# A nanobody against mannose PTS EIIA

The target is the EIIA component of the mannose phosphotransferase system from Ligilactobacillus equi.

Target sequence: MFAIVIACHGRLAHELMQSSFIIFGEQDDVYALDYLADEDATHLEKKFTTVLNKLSLQQEVLFLTDLYGGQPFMTAQKFVKQKPSQYQLLAGVNLAMLLESYGNRQDIETEYLLTIGREAIEAYEEA

The site combines hydrophobic helical residues (Ile23, Phe24, Ala96, Leu99, Tyr112, Ile116, Ala120) with acidic ones (Glu100, Glu109, Glu119, Glu122). The binder is a 113-residue nanobody, numbered sequentially rather than by an antibody scheme.

Starting design: DVQLQASGGGSVQAGGSLRLSCVASQNILRFFTMGWYRQVPGSQRERVALIFRDKAFYAGSVEGRFTISRDNAKNSIYLQMNNLKPEDSAVYYCRALGSGVYWGQGTQVTVSS

Co-folded model of the target and the binder:
């Protein structure tokens, strides 16, 4: 079963997690890491290490980040490179992607999460 | 509240086919991710198939054998299960996920060798 680590700029990770719990219910092993305006990369890296040290060595982890190439993404990338068969990393998280990640934590397939996230982005159109 | 009613389970010999149906009480198929999950006693529920808009997704163990589809006019989704194996035996659940998460009652599928 995958643990889920949400890492985003500002308070977005926490607010995404809280909104998802309202809709889906409380979930175990979901962590929100906020990258605040007065923090640097070293502070954020310590937040990642603190969460990952609570997990078993064999624990699979899905990292969900807001912006590709942003600091949360870059920090998660460092950890994925250390355990590339155990850790997975996505950017561009939205509420639909996060909710769907709860649906089957035994078997996370990132392509379907990406498709769900993309398909949830839609303009209103009167047909 | 959304209510989901699953049906179509039963017993079949290996190699056989079954078709599961799930009817939603409201017109939600366009807006929700609909899907089928299954559970063997003592195990967690596992995803079998999902459908969102025109995109379908399958667990590797059922790909090529199972087909999920929808009929918006009947507020229904279906799971066509072909070439059934004993390891497909489980209770099958319909799920809707959108502004809430909703589960149907399980329907038993039993595949004998």
């Amino acid at each position: 079963m995958f643990a889920i680590v949400i890492a985003c700029h500002g308070r977005l990770a926490h607010e995404l997690m809280q909104s998802s719990f309202i809709i889906f219910g409380e979930q175990d092993d979901v962590y929100a890491l906020d990258y605040l305006a007065d923090e640097d990369a070293t502070h954020l890296e310590k937040k990642f290490t603190t969460v990952l040290n609570k997990l078993s060595l064999q624990q699979e982890v899905l990292f969900l980040t807001d912006l590709y190439g942003g600091q949360p993404f870059m920090t998660a990338q460092k950890f994925v490179k250390q355990k590339p068969s155990q850790y997975q990393l996505l950017a561009g998280v939205n509420l639909a992607m996060l909710l769907e990640s709860y649906g089957n934590r035994q078997d996370i397939e990132t392509e379907y999460l990406l498709t769900i996230g993309r398909e949830a982005i839609e303009a209103y159109e009167e047909a | 509240d959304v209510q989901l009613q699953a049906s179509g389970g039963g017993s079949v010999q290996a190699g056989g086919s079954l078709r599961l149906s799930c009817v939603a009480s409201q017109n939600i198929l366009r807006f929700f991710t609909m899907g089928w999950y299954r559970q063997v006693p003592g195990s967690q529920r596992e995803r079998v198939a999902l459908i969102f808009r025109d995109k379908a997704f399958y667990a590797g163990s059922v790909e090529g054998r199972f087909t999920i589809s929808r009929d918006n006019a009947k507020n229904s989704i279906y799971l066509q299960m072909n070439n059934l194996k004993p390891e497909d035996s489980a209770v099958y659940y319909c799920r809707a996920l959108g502004s809430g998460v909703y589960w149907g009652q399980g329907t038993q599928v039993t595949v004998s060798s």

Its CDR2 lies along target residues 112 to 122, its CDR3 reaches target Phe24, Leu99 and Glu100, and its framework meets the loop between. All structures and binding outcomes here are computed predictions, not measurements. Each round mutates the working design, initially this sequence, and is compared with it. Residues are the binder's unless marked as the target's.

## Round 1: arginine 30 to serine, threonine 33 to serine, phenylalanine 57 to aspartate, glycine 98 to lysine

This set is computed to be unfavorable and yields no reliable binding pose. Of the replaced residues, only Phe57 makes firm contact, against target Tyr112 and Thr115. A small, charged aspartate probably covers that surface poorly.

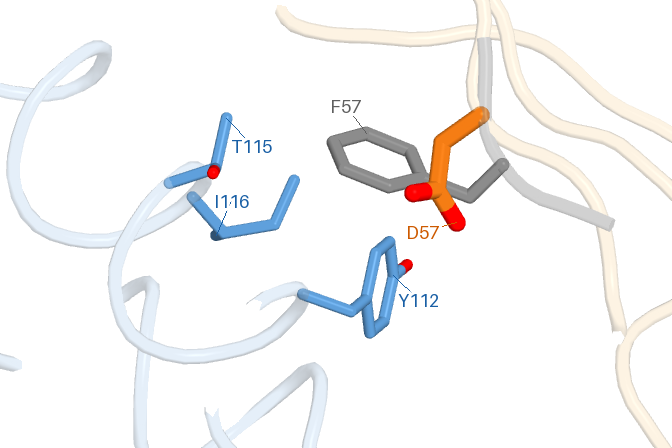
Phenylalanine 57 to aspartate near target Tyr112, Thr115 and Ile116, with the old side chain gray, the new orange and target residues blue. Throughout, dashed lines are the polar contacts of just the one model drawn; the text counts only contacts that most of the models share.

## Round 2: alanine 56 to isoleucine, phenylalanine 57 to aspartate, leucine 97 to phenylalanine, valine 101 to leucine

The computed effect is strongly unfavorable, and the complex is uncertain. Besides removing the Phe57 ring, the mutations enlarge both CDR3 residues resting on target Phe24, possibly crowding that patch.

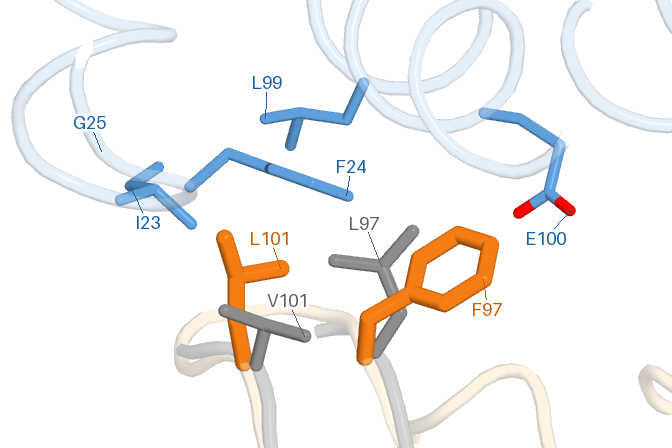
Leucine 97 to phenylalanine and valine 101 to leucine, overlaid on the earlier pose near target Phe24 and Leu99.

## Round 3: arginine 53 to tyrosine, lysine 55 to arginine, phenylalanine 57 to leucine, serine 99 to leucine

These mutations are computed to be very unfavorable, leaving no trustworthy pose. Tyrosine cannot reproduce Arg53's salt bridge to target Glu122, and leucine offers target Tyr112 no ring. Either could contribute.

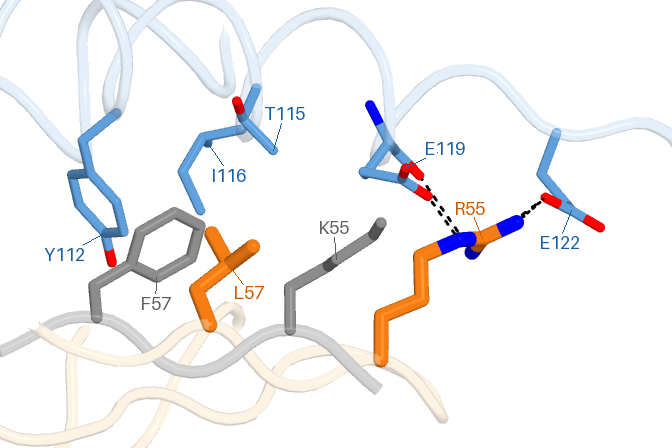
Phenylalanine 57 to leucine and lysine 55 to arginine near target Tyr112, Thr115 and Glu119.

## Round 4: threonine 33 to serine, arginine 53 to lysine, serine 99 to aspartate, glycine 100 to alanine

The combination is computed to be favorable and becomes the working design. In CDR1, Ser33 hydrogen-bonds to target Glu100, which threonine only grazed. Lys53 preserves the salt bridge to target Glu122 and the hydrogen bond to target Glu119's backbone. Positions 99 and 100 still only brush target Ile23.

Elsewhere, Lys55 gains a salt bridge to target Glu119 and Val101 a backbone hydrogen bond with target Ile23, while some packing loosens. The added polar bonds may explain the gain, though no mutation is isolated.

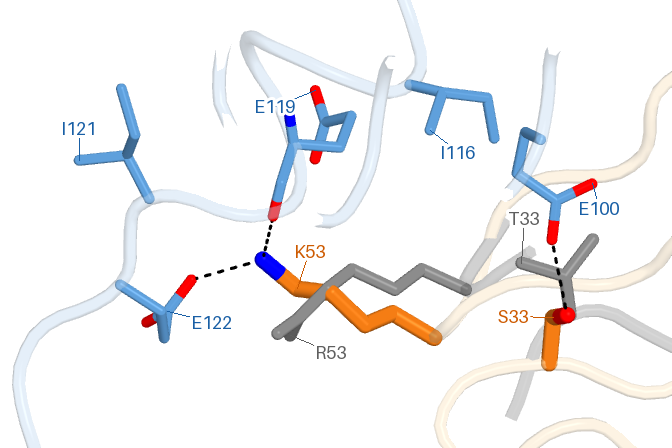
Arginine 53 to lysine and threonine 33 to serine near target Glu100, Glu119 and Glu122.

## Round 5: serine 33 to arginine, leucine 50 to asparagine, phenylalanine 57 to arginine, leucine 97 to phenylalanine

Computation rates this strongly unfavorable, with no dependable placement. Arginine may be too long to replace Ser33 beside target Glu100, and polar residues at 50 and 57 remove hydrophobic cover near target Tyr112 and Ile116.

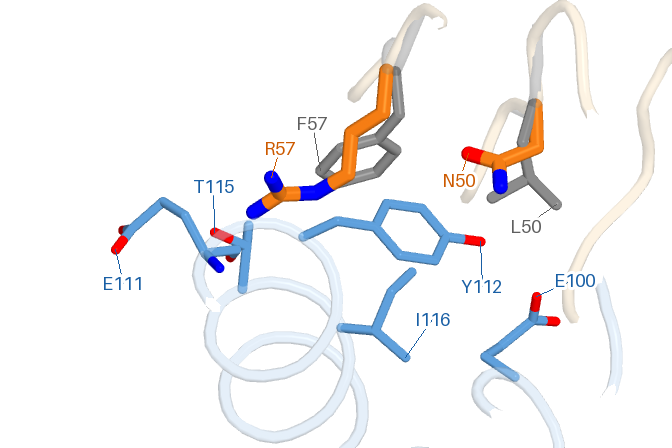
Phenylalanine 57 to arginine and leucine 50 to asparagine, overlaid on the earlier pose near target Tyr112 and Ile116.

## Round 6: lysine 53 to tyrosine, phenylalanine 57 to tyrosine, glycine 98 to tyrosine, valine 101 to methionine

The variant is computed to be markedly unfavorable, its pose unresolved. Position 57 stays aromatic, but the charge pairing with target Glu122 disappears, and CDR3 gains bulk near target Ile23 and Phe24.

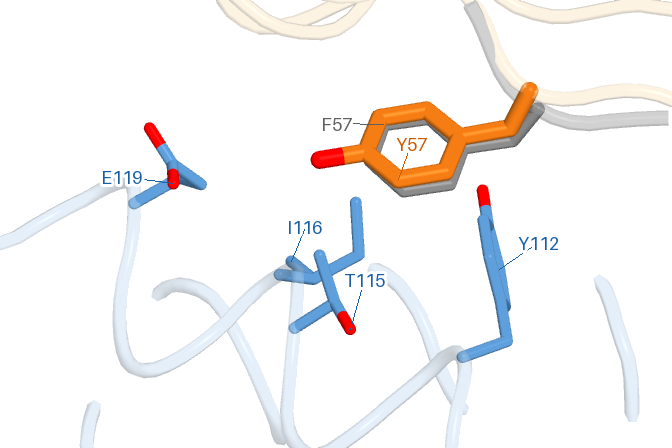
Phenylalanine 57 to tyrosine near target Tyr112, Thr115 and Ile116.

## Round 7: phenylalanine 32 to isoleucine, lysine 53 to glutamate, arginine 95 to tyrosine, leucine 97 to isoleucine

Together these are computed to be highly unfavorable, giving no credible complex. Phe32 had touched target Ala96, and Arg95 had paired with target Glu100. The charge reversal at 53 is a likely problem, since it would face target Glu119 and Glu122.

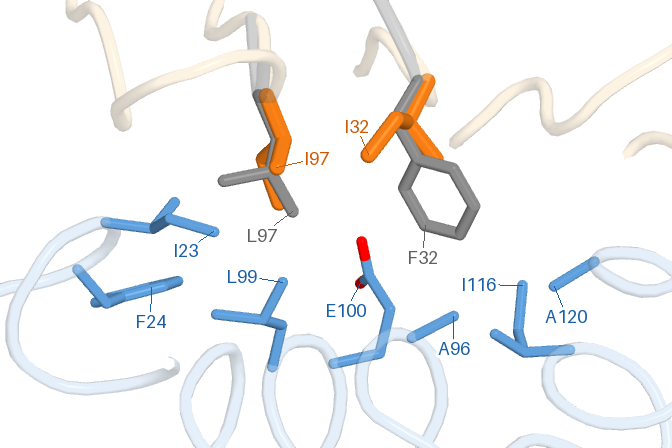
Phenylalanine 32 to isoleucine and leucine 97 to isoleucine, overlaid on the earlier pose near target Phe24, Ala96 and Leu99.

## Round 8: phenylalanine 32 to leucine, phenylalanine 52 to tryptophan, lysine 53 to arginine, phenylalanine 57 to leucine

The computed result is unfavorable, and the binder shifts. Trp52 keeps its predecessor's contacts and reaches target Ala96, which position 32 releases. However, Leu57 holds only target Thr115, losing Tyr112 and Ile116, and the hydrogen bonds to the backbones of target Glu119 and Ile23 disappear. The larger ring apparently cannot compensate.

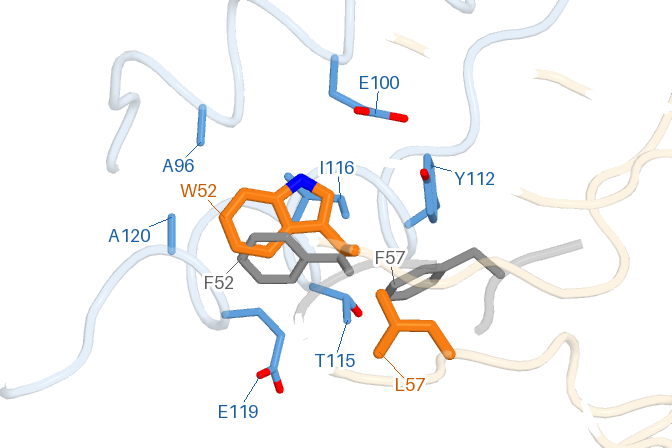
Phenylalanine 52 to tryptophan and phenylalanine 57 to leucine near target Ala96, Tyr112 and Ile116.

## Round 9: phenylalanine 32 to leucine, phenylalanine 57 to arginine, leucine 97 to methionine, glycine 98 to aspartate

A strongly unfavorable change is computed, without a settled pose. Arginine at 57 puts charge where a ring covered target Tyr112 and Ile116, a plausible mismatch, although three other mutations share the result.

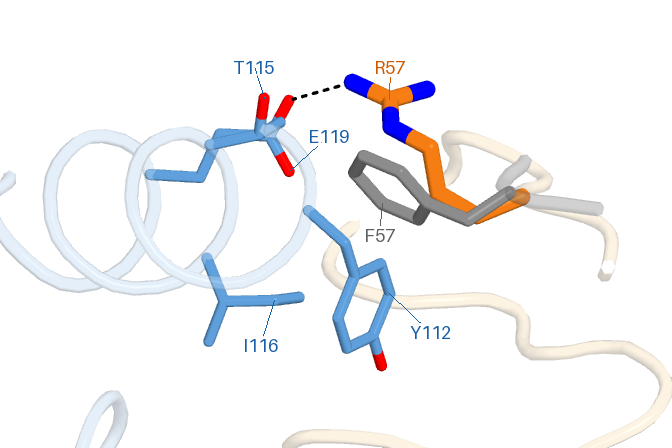
Phenylalanine 57 to arginine near target Tyr112, Thr115 and Ile116.

## Round 10: leucine 50 to histidine, phenylalanine 52 to leucine, arginine 95 to histidine, glycine 98 to arginine

This group is computed to be unfavorable. His50 gains packing and a hydrogen bond with target Tyr112, but Leu52 no longer reaches target Ala120. Target Glu100 loses its bonds to positions 33 and 95 and pairs with Arg47 instead. Arg98 finds no steady partner. Reduced packing at 52 may contribute.

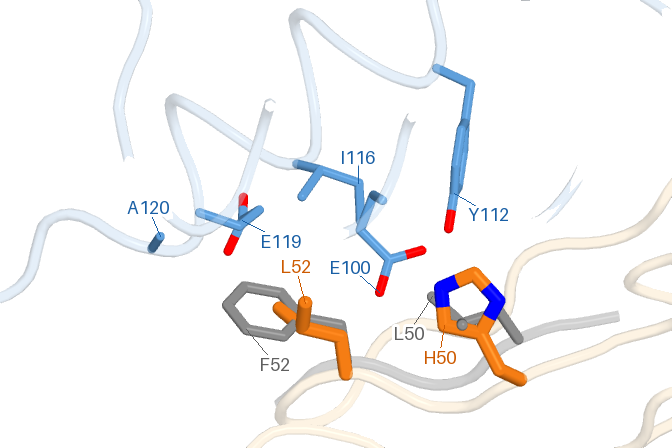
Phenylalanine 52 to leucine and leucine 50 to histidine near target Tyr112, Ile116 and Ala120.

## Round 11: phenylalanine 32 to isoleucine, serine 33 to arginine, phenylalanine 57 to leucine, arginine 95 to isoleucine

The set is computed to be very unfavorable, and its placement is unreliable. Both side chains bonded to target Glu100 are replaced, along with the ring against target Tyr112, so the cause is unclear.

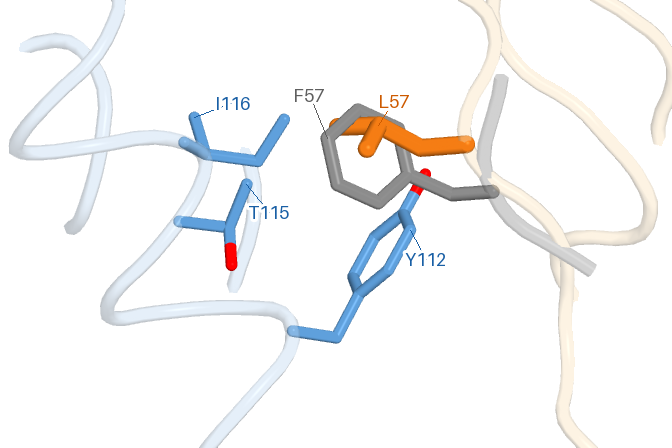
Phenylalanine 57 to leucine near target Tyr112, Thr115 and Ile116.

## Round 12: serine 33 to glycine, phenylalanine 52 to lysine, lysine 53 to arginine, alanine 100 to valine

Here the computed outcome is sharply unfavorable, with no convincing pose. Glycine lacks the hydroxyl that bonded to target Glu100. Lys52 might complement target Glu119, but probably suits hydrophobic target Ile116 and Ala120 poorly.

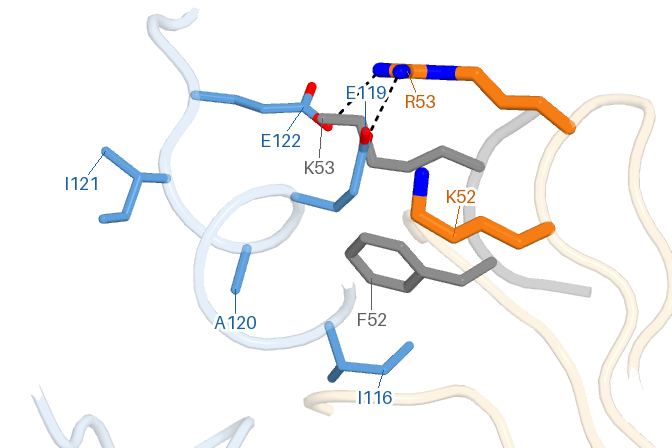
Phenylalanine 52 to lysine and lysine 53 to arginine near target Ile116, Glu119 and Glu122.

## Round 13: phenylalanine 32 to arginine, leucine 50 to isoleucine, phenylalanine 52 to leucine, valine 101 to glycine

These mutations are computed to be strongly unfavorable, leaving the pose undetermined. They strip hydrophobic bulk from contacts with target Ala96, Ile116 and Phe24, perhaps weakening several anchors at once.

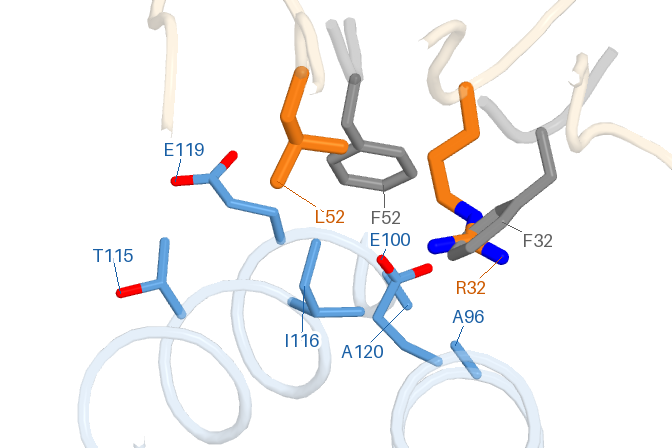
Phenylalanine 52 to leucine and phenylalanine 32 to arginine near target Ala96, Ile116 and Ala120.

## Round 14: phenylalanine 52 to isoleucine, phenylalanine 57 to serine, aspartate 99 to serine, alanine 100 to glycine

Computation finds this unfavorable. Ile52 retains only target Ile116 and Ser57 only target Tyr112, whereas the rings also covered target Thr115, Glu119 and Ala120. Contacts at 99 and 100 remain marginal, which points toward the lost rings.

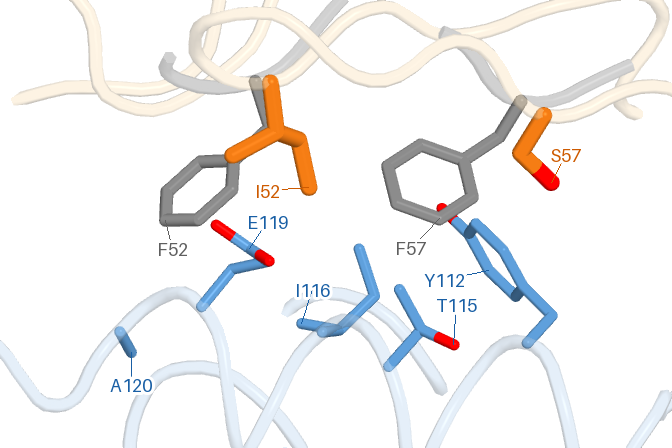
Phenylalanine 52 to isoleucine and phenylalanine 57 to serine near target Tyr112, Ile116 and Ala120.

## Round 15: leucine 50 to glutamine, phenylalanine 52 to leucine, leucine 97 to phenylalanine, aspartate 99 to asparagine

The net effect is computed to be unfavorable. Phe97 packs more firmly on target Phe24 and Leu99, but Leu52 gives up target Ala120 and Ser33 loses its bond to target Glu100. Gln50 and Asn99 make only glancing contact. The losses seem to outweigh the added packing.

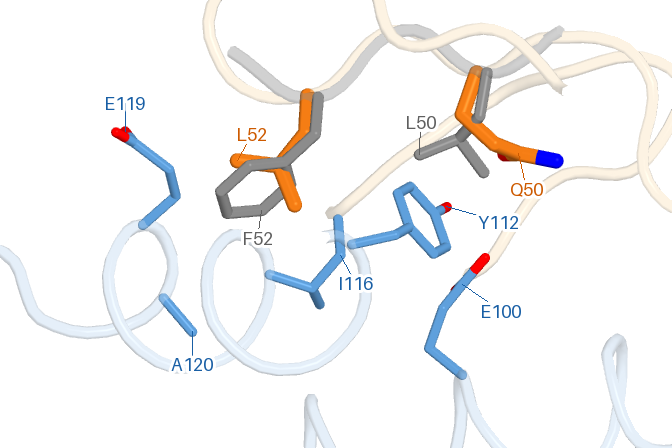
Phenylalanine 52 to leucine and leucine 50 to glutamine near target Glu100, Tyr112 and Ala120.

## Round 16: phenylalanine 32 to isoleucine, aspartate 54 to glutamate, tyrosine 58 to glutamate, arginine 95 to serine

This combination is computed to be strongly favorable and becomes the working design. Position 58, previously without steady contact, hydrogen-bonds through its backbone to target Tyr112. Ile32 releases target Ala96, and position 54 remains unengaged.

Ser95 gives up the salt bridge to target Glu100. Framework Arg47 takes it over, leaving target Glu109 and Tyr112 to bond with target Glu100's backbone too and pack on target Gly103. Round 10 shows a similar switch, so that alone does not ensure a gain. Keeping Phe52 and the Ser33 bond may matter, but the contacts do not fully explain the improvement's size.

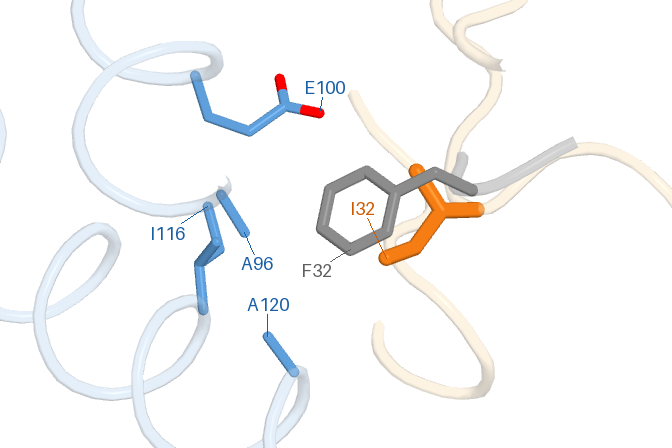
Phenylalanine 32 to isoleucine near target Ala96, Glu100 and Ile116.

## Round 17: phenylalanine 57 to histidine, glutamate 58 to tyrosine, aspartate 99 to serine, alanine 100 to glycine

The variant is computed to be markedly unfavorable and has no reliable pose. Histidine is a smaller, more polar ring against target Tyr112 and Ile116, and restoring Tyr58 may disturb the neighboring backbone bond.

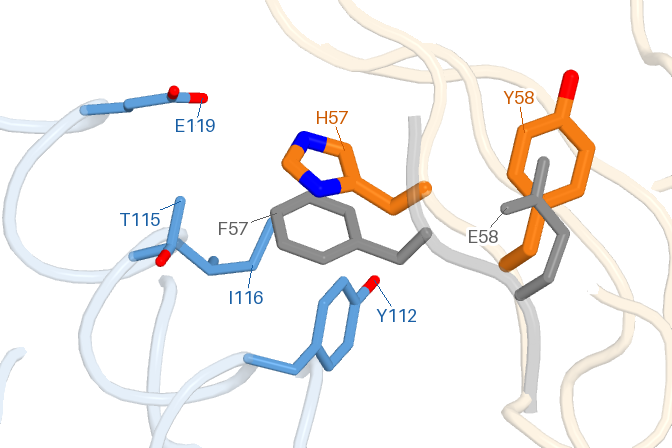
Phenylalanine 57 to histidine and glutamate 58 to tyrosine near target Tyr112, Thr115 and Ile116.

## The final design

The best design is that of round 16, which also carries the round 4 mutations. It is computed to be far more favorable than the start, with a confidently predicted interface.

Final sequence: DVQLQASGGGSVQAGGSLRLSCVASQNILRFISMGWYRQVPGSQRERVALIFKEKAFEAGSVEGRFTISRDNAKNSIYLQMNNLKPEDSAVYYCSALGDAVYWGQGTQVTVSS

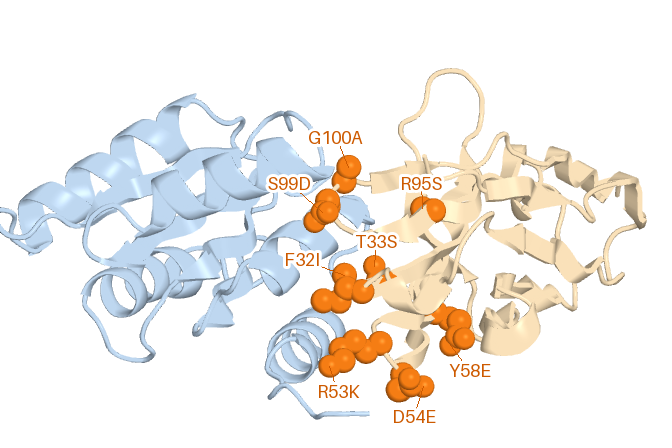
The final complex, with the target pale blue, the binder pale orange and side chains that differ from the start as orange spheres.

## What this target wants

The predictions favor phenylalanine at 52 and 57, covering the target helix from Tyr112 to Ala120. Every variant replacing either fares worse, though always alongside other mutations. Lysines at 53 and 55 suit target Glu119 and Glu122, while Ser33 and Arg47 satisfy target Glu100. Moderate hydrophobic side chains, Leu97 and Val101, meet target Leu99 and Phe24, and backbone bonds from positions 58, 60 and 101 secure the edges.

Ile32, Glu54, Glu58 and Ser95 are favored as a group, despite little direct side-chain contact. The predictions argue against shrinking or charging the CDR2 rings, removing the positive charge at 53, or replacing the small hydroxyl side chain at 33.